The target is aspartate carbamoyltransferase from Pseudomonadota.

Target sequence: MSQTTHVFERTPDGGVQKVVLKDGADPAQLRLVRQHLQDIGDQFAKGDFSGPETIHGHDMPGLEALRQAKPGEMSVKYADLQNGAQLQFIASRPELIHALHSWIGAQLGDHGKDAVEGHSAHHHSMH

Starting nanobody, numbered sequentially along the chain: QVQLQESGGGLVQAGGSLRLSCAASGNKRLSYFMGWYRQAPGKEREFVAAISSSGRTGYADSVKGRFTISRDNAKNTVYLQMNSLKPEDTAVYYCASFFGAYWGQGTQVTVSS

Predicted complex (target, then binder):
Amino acid sequence: MSQTTHVFERTPDGGVQKVVLKDGADPAQLRLVRQHLQDIGDQFAKGDFSGPETIHGHDMPGLEALRQAKPGEMSVKYADLQNGAQLQFIASRPELIHALHSWIGAQLGDHGKDAVEGHSAHHHSMH
Amino acid sequence: QVQLQESGGGLVQAGGSLRLSCAASGNKRLSYFMGWYRQAPGKEREFVAAISSSGRTGYADSVKGRFTISRDNAKNTVYLQMNSLKPEDTAVYYCASFFGAYWGQGTQVTVSS
Repeated sequence: MSQTTHVFERTPDGGVQKVVLKDGADPAQLRLVRQHLQDIGDQFAKGDFSGPETIHGHDMPGLEALRQAKPGEMSVKYADLQNGAQLQFIASRPELIHALHSWIGAQLGDHGKDAVEGHSAHHHSMH
Repeated sequence: QVQLQESGGGLVQAGGSLRLSCAASGNKRLSYFMGWYRQAPGKEREFVAAISSSGRTGYADSVKGRFTISRDNAKNTVYLQMNSLKPEDTAVYYCASFFGAYWGQGTQVTVSS
């Protein structure tokens, strides 16, 4: 049974990546998750989209648009969660938003059963 | 399907060393969180060590300073170097991805006093 849940959400202005540990996880695992997402955020802020979680960085649709983004056109914000960590990605142009969605879609494919595409926090209430 | 295969276990005297290896097979590369867990008879499986794809590591307090986790992404392999072994380290050691989404079959480590 996995001790983590990876949530990747496409949002109208970008996306969110969350990693949440289940109750009972060792404190060292929580520290590792937070350090790792901070590293991803730092790499993304520097325009480095070849991070360890990207398996097909070359030739992926939209990746070149991400690499060519101008300062201020994209941002990433790190936050602690109670049992995990979060990255929020925001882009200012439709082309960059579409590229982020493709990048997030590739991440969902990489993580298998531990990754889910997230919905808004109120998705179940919309049935 | 993804398989994780551990090797390197065995019988060793207290104070000795072992190096465990874990190779991933199939069409998958190592996951961005890889780790080692262990289970002694009659006890719950416990976290030992983990490593991220960027090389950051985390250890349970009981092994910190004695065990070192590492990975070689080109060889699709994770290692656990175990030094200064104690009888309390006797267990089946499991390699795992994503903090337990996929598990190996385990390798027995027995530390005699």

All structures and binding changes here are computed predictions, not laboratory measurements.

## Design 1: CDR2 serines

Q: What do the swaps S52K and S53G do to the starting nanobody?

A: They bring a large predicted loss, so the start remains the current lead. Binder S52 rests against target H36, which S53 only grazes. The variant has no reliable pose, leaving the cause open.

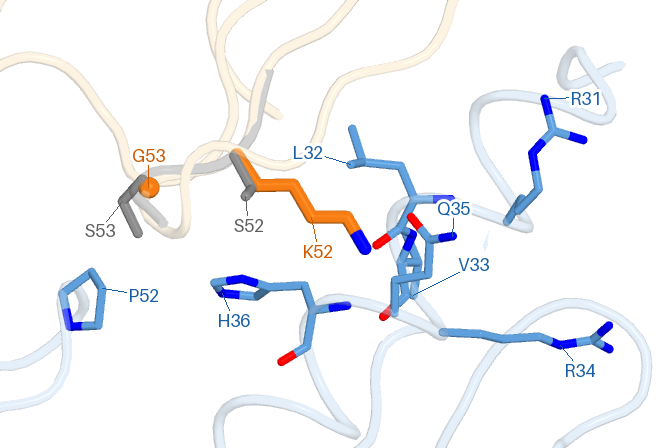
S52K and S53G laid onto the earlier pose near target H36 and P52, with old side chains gray, new ones orange and target residues blue. Only one of the repeated predictions is pictured each time, with dashes for its possible hydrogen bonds; some don't hold up in repeat predictions, and the text doesn't count them.

## Design 2: All three loops

Q: How do L30R, S52L and A101E fare together?

A: They score above the start and become the current lead. Binder R30 forms a salt bridge with target D110, where leucine had no stable contact. L52 keeps target H36 and adds hydrophobic packing against L32. E101 loses a backbone hydrogen bond to target K113 and sits near the like-charged D114, a cost the other swaps may outweigh.

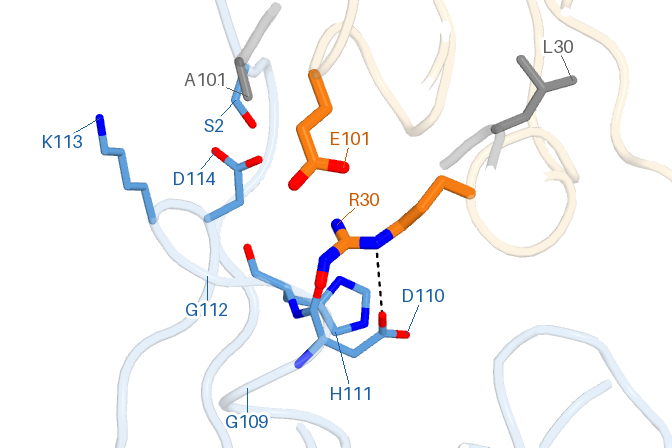
L30R and A101E with target D110, K113 and D114.

## Design 3: Methionine and phenylalanine

Q: What follows from L52M with Y59F?

A: The predicted loss is large. Binder L52 lies against target L32 and H36, while Y59 only brushes A28 and R31. Flexible methionine may fit less well than leucine, but no dependable pose shows this.

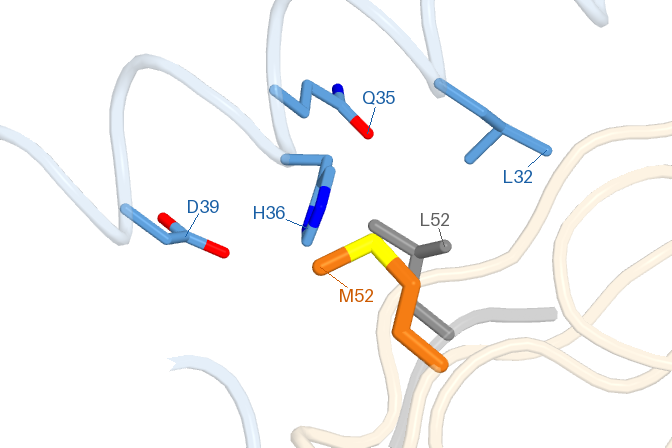
L52M with target L32, Q35 and H36.

## Design 4: Isoleucine and glutamate

Q: And L52I with G100E?

A: This pair scores far below the current lead. Isoleucine, branched nearer the backbone, keeps target H36 but misses L32. E100 lacks the glycine's backbone hydrogen bonds to target M1 and S2, and binder F99 loses its own to target Q3. Either swap could be responsible.

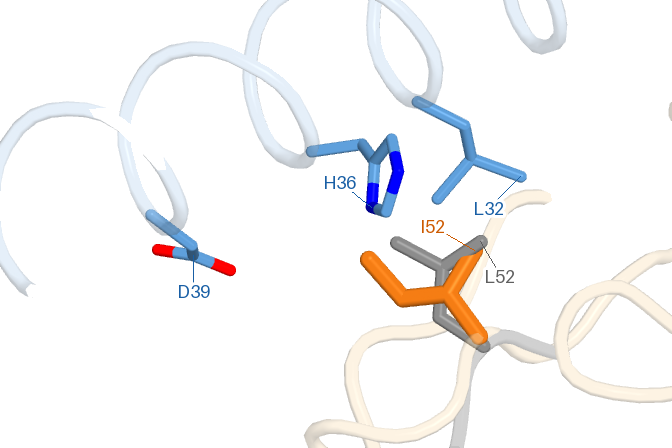
L52I with target L32 and H36.

## Design 5: Shorter side chains

Q: What happens with R56S and F99L?

A: Predicted binding is essentially unchanged, and the current lead stays. S56 gives up arginine's salt bridge to target D39. L99 trades a backbone bond with target Q3 for bonds to S2 and T4, and contacts H6 and H111. The bridge may be dispensable, or the swaps may offset each other.

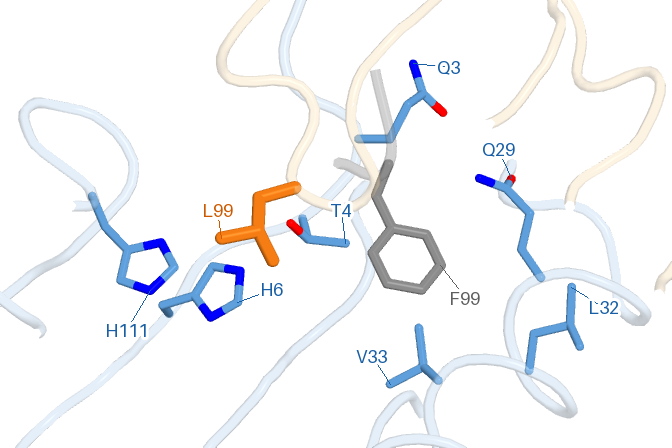
F99L with target Q3, T4, H6 and H111.

## Design 6: Positions 32 and 101

Q: Where do Y32R and E101I leave the design?

A: Far below the current lead, with no trustworthy pose. Binder Y32 hydrogen-bonds to target H36 and lies against it and E53, a fit arginine may not reproduce. Isoleucine removes the like charge beside target D114, but its separate effect is unknown.

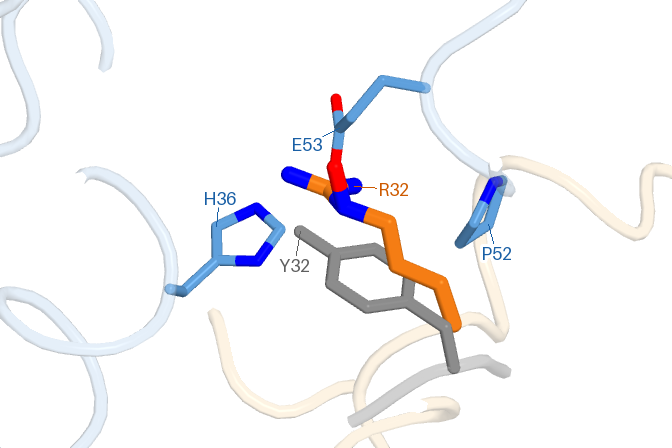
Y32R with target H36, P52 and E53.

## Design 7: A hydroxyl and an amide

Q: What is the effect of F33Y with E101Q?

A: A large predicted loss, and the model cannot place the binder confidently. Binder F33 contacts target L32, a greasy neighbour that may not suit a hydroxyl. Neutralising E101 beside target D114 looks sensible, yet brings no gain in this pairing.

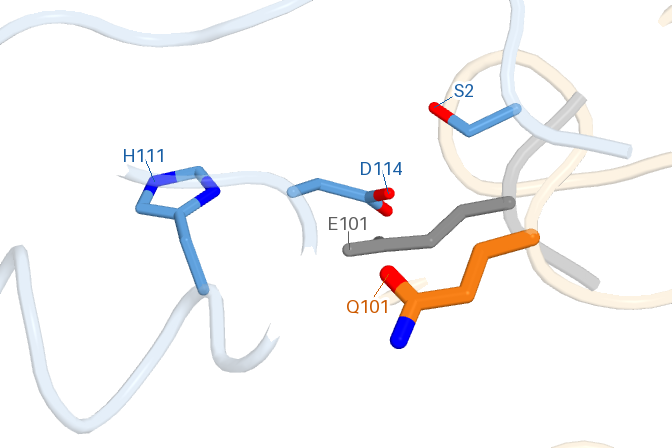
E101Q with target S2, H111 and D114.

## Design 8: Two rings

Q: How do S54H and F98Y compare with the current lead?

A: They score far below it. Binder S54 lies at the edge of target D39, and F98 sits against H111. Both swaps add bulk, so crowding is possible, though no reliable pose confirms it.

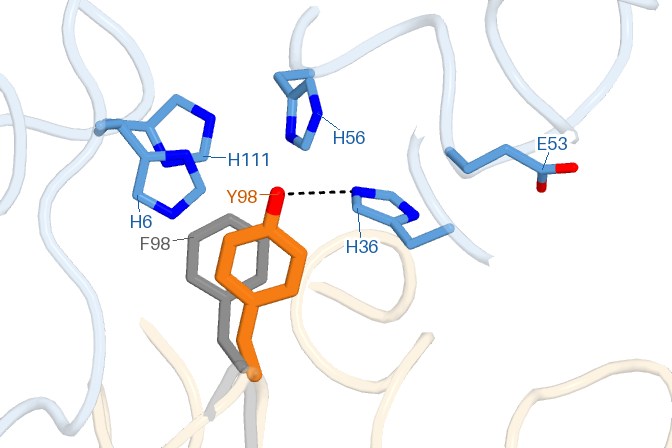
F98Y with target H6, E53 and H111.

## Design 9: Positions 29 and 98

Q: What comes of R29S and F98N?

A: A predicted gain, making this the current lead. Binder R29 only skims the target loop around P52, F98 contacts H111, and neither replacement holds a lasting contact. Framework Y37 and F47 gain packing on target Q29 and L32 respectively, so the benefit may be indirect.

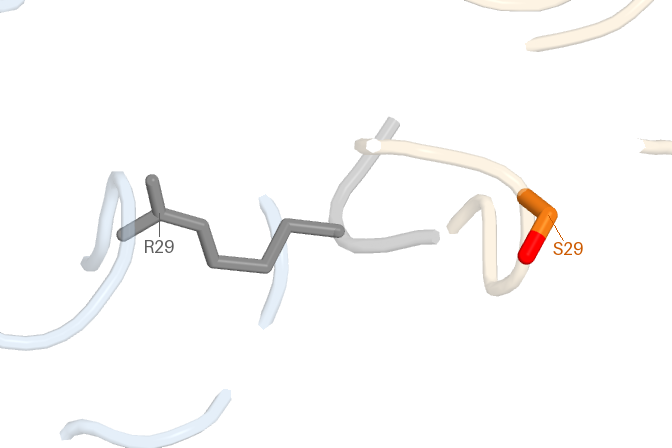
R29S, with the old binder laid onto the new pose and no target residue close enough to draw.

## Design 10: Longer side chains

Q: What do S31E, G58L and Y59R do?

A: The trio scores far below the current lead. All three residues previously made only glancing contact. Now E31 reaches target I55, L58 meets R31, L32 and Q35, and R59 makes a backbone hydrogen bond to R31. Binder Y37 loses target Q3, but the contacts do not explain so large a drop.

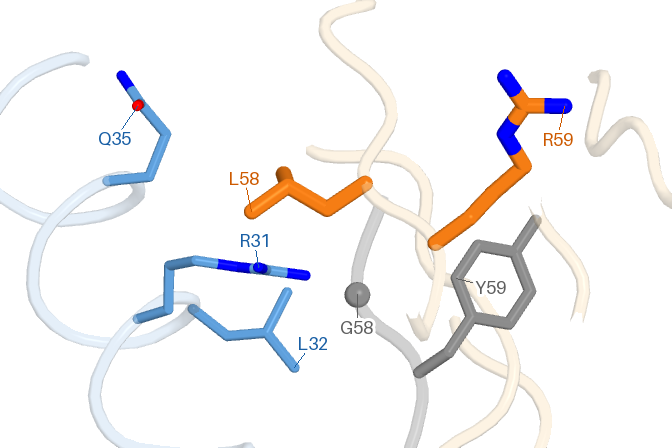
G58L and Y59R with target R31, L32 and Q35.

## Design 11: Positions 50 and 58

Q: How does the binder respond to A50D and G58Q?

A: With a large predicted loss and no dependable pose. Both original residues are small and just reach target L32. Burying a charge beside that leucine could be costly, and position 58 may have little room.

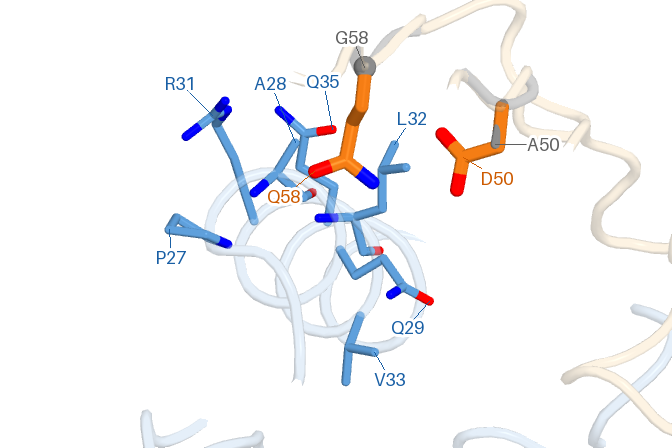
G58Q and A50D laid onto the earlier pose near target R31, L32 and Q35.

## Design 12: Positions 54 and 57

Q: What about S54N with T57L?

A: This design scores below the current lead. N54 keeps serine's hydrogen bond to target D39. Where T57 grazed target L32, L57 makes a backbone bond to R31. Binder Y32 loses target P52, but other contacts appear, so the cause is unclear.

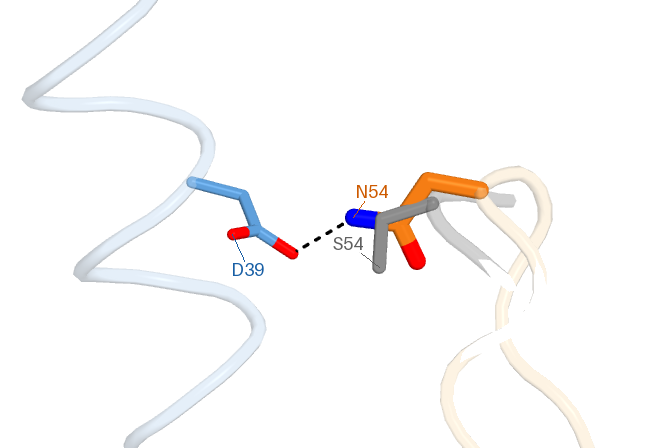
S54N with target D39.

## Design 13: Two threonines

Q: What do K28T and R56T bring?

A: A predicted gain, and both carry forward into the current lead. Position 28 has no stable contact either way. T56 stays against target Q35 without the D39 salt bridge. Binder R30 regains its bridge to target D110 and Y32 meets H111, which may compensate, although E46 now nears the like-charged target D26.

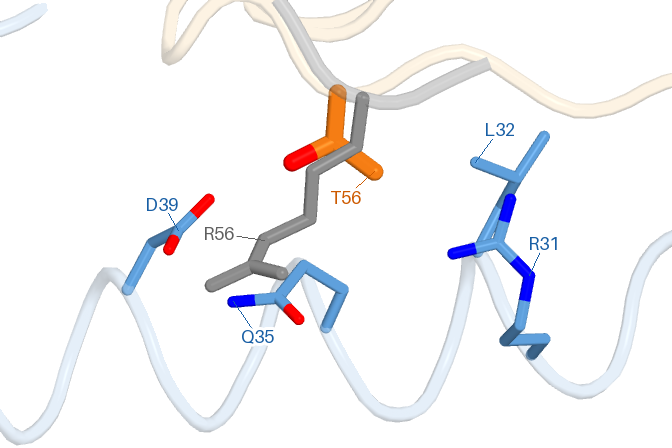
R56T with target Q35 and D39.

## Design 14: Tyrosine and glutamines

Q: How do R30Y, G100Q and E101Q fare?

A: They score far below the current lead. Q100 adds hydrogen bonds to target Q3, T4 and Q29, while Q101 keeps one to H111 and adds one to D110's backbone. Y30 still touches target D110 but cannot form a salt bridge. Losing that charge pair is one plausible cause.

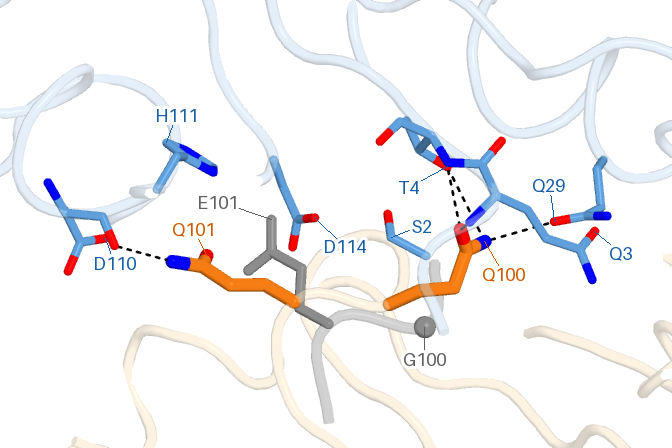
G100Q and E101Q with target Q3, T4, Q29, D110 and H111.

## Design 15: Small polar residues

Q: What results from S53N, T56S and G100S?

A: The predicted loss is large. N53 loses serine's contact with target P52 and hydrogen bond to E53, S56 only skims Q35, and S100 has no stable contact. Binder F47 also loses target L32 and its backbone bond to D26, suggesting a wider loosening.

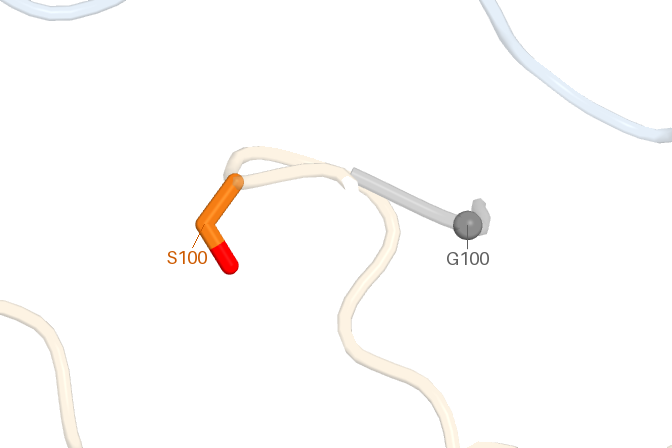
G100S, with the old binder laid onto the new pose and no target residue close enough to draw.

## Design 16: Serine and phenylalanine

Q: What happens with S29F and F33S?

A: The design scores far below the current lead, and its pose shifts. F29 loses serine's faint contact with target P52 and I55. S33 hydrogen-bonds to target H36, whereas F33 brushed L32. Binder R30 leaves target D110 and Y32 leaves H36, perhaps because F33 helped position their loop.

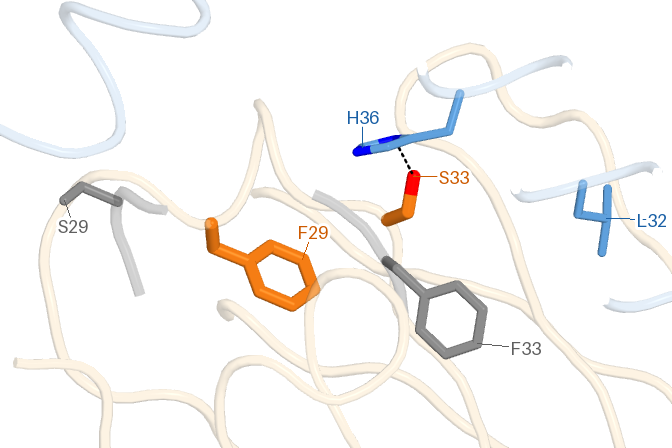
F33S and S29F with target L32 and H36.

## What the predictions favor

Design 13 is best overall, scoring far above the start with a confidently predicted interface. It carries K28T, R29S, L30R, S52L, R56T, F98N and A101E.

Final sequence: QVQLQESGGGLVQAGGSLRLSCAASGNTSRSYFMGWYRQAPGKEREFVAAILSSGTTGYADSVKGRFTISRDNAKNTVYLQMNSLKPEDTAVYYCASNFGEYWGQGTQVTVSS

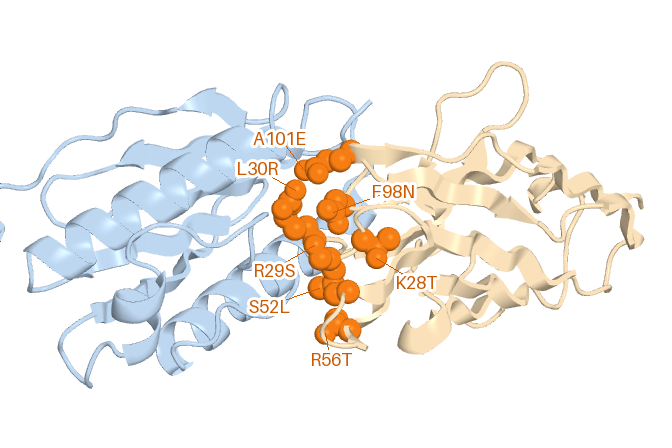
The final complex, with target pale blue, binder pale orange and side chains that differ from the start as orange spheres.

Swaps always came in groups, so preferences at single positions are inferences. The predictions favor hydrophobic cover for the target helix around L32, from binder L52, F47 and F99, with Y37 hydrogen-bonding to target Q29. Leucine may also serve at 99, where the backbone bonds to the target's N-terminal segment.

In CDR1, they favor a positive R30 facing target D110, an aromatic Y32 against H36, P52, E53 and H111, and a retained F33. Small polar S53, S54 and T56 suit target E53, D39 and Q35 respectively, with no salt bridge to D39 required. E101 hydrogen-bonds to target H111 and is tolerated near D114.

The predictions argue against replacing binder L52, even with similar residues, enlarging G58 or G100, or putting a charge at position 50. Extra contacts alone are a poor guide, since several designs add them and still show a predicted loss.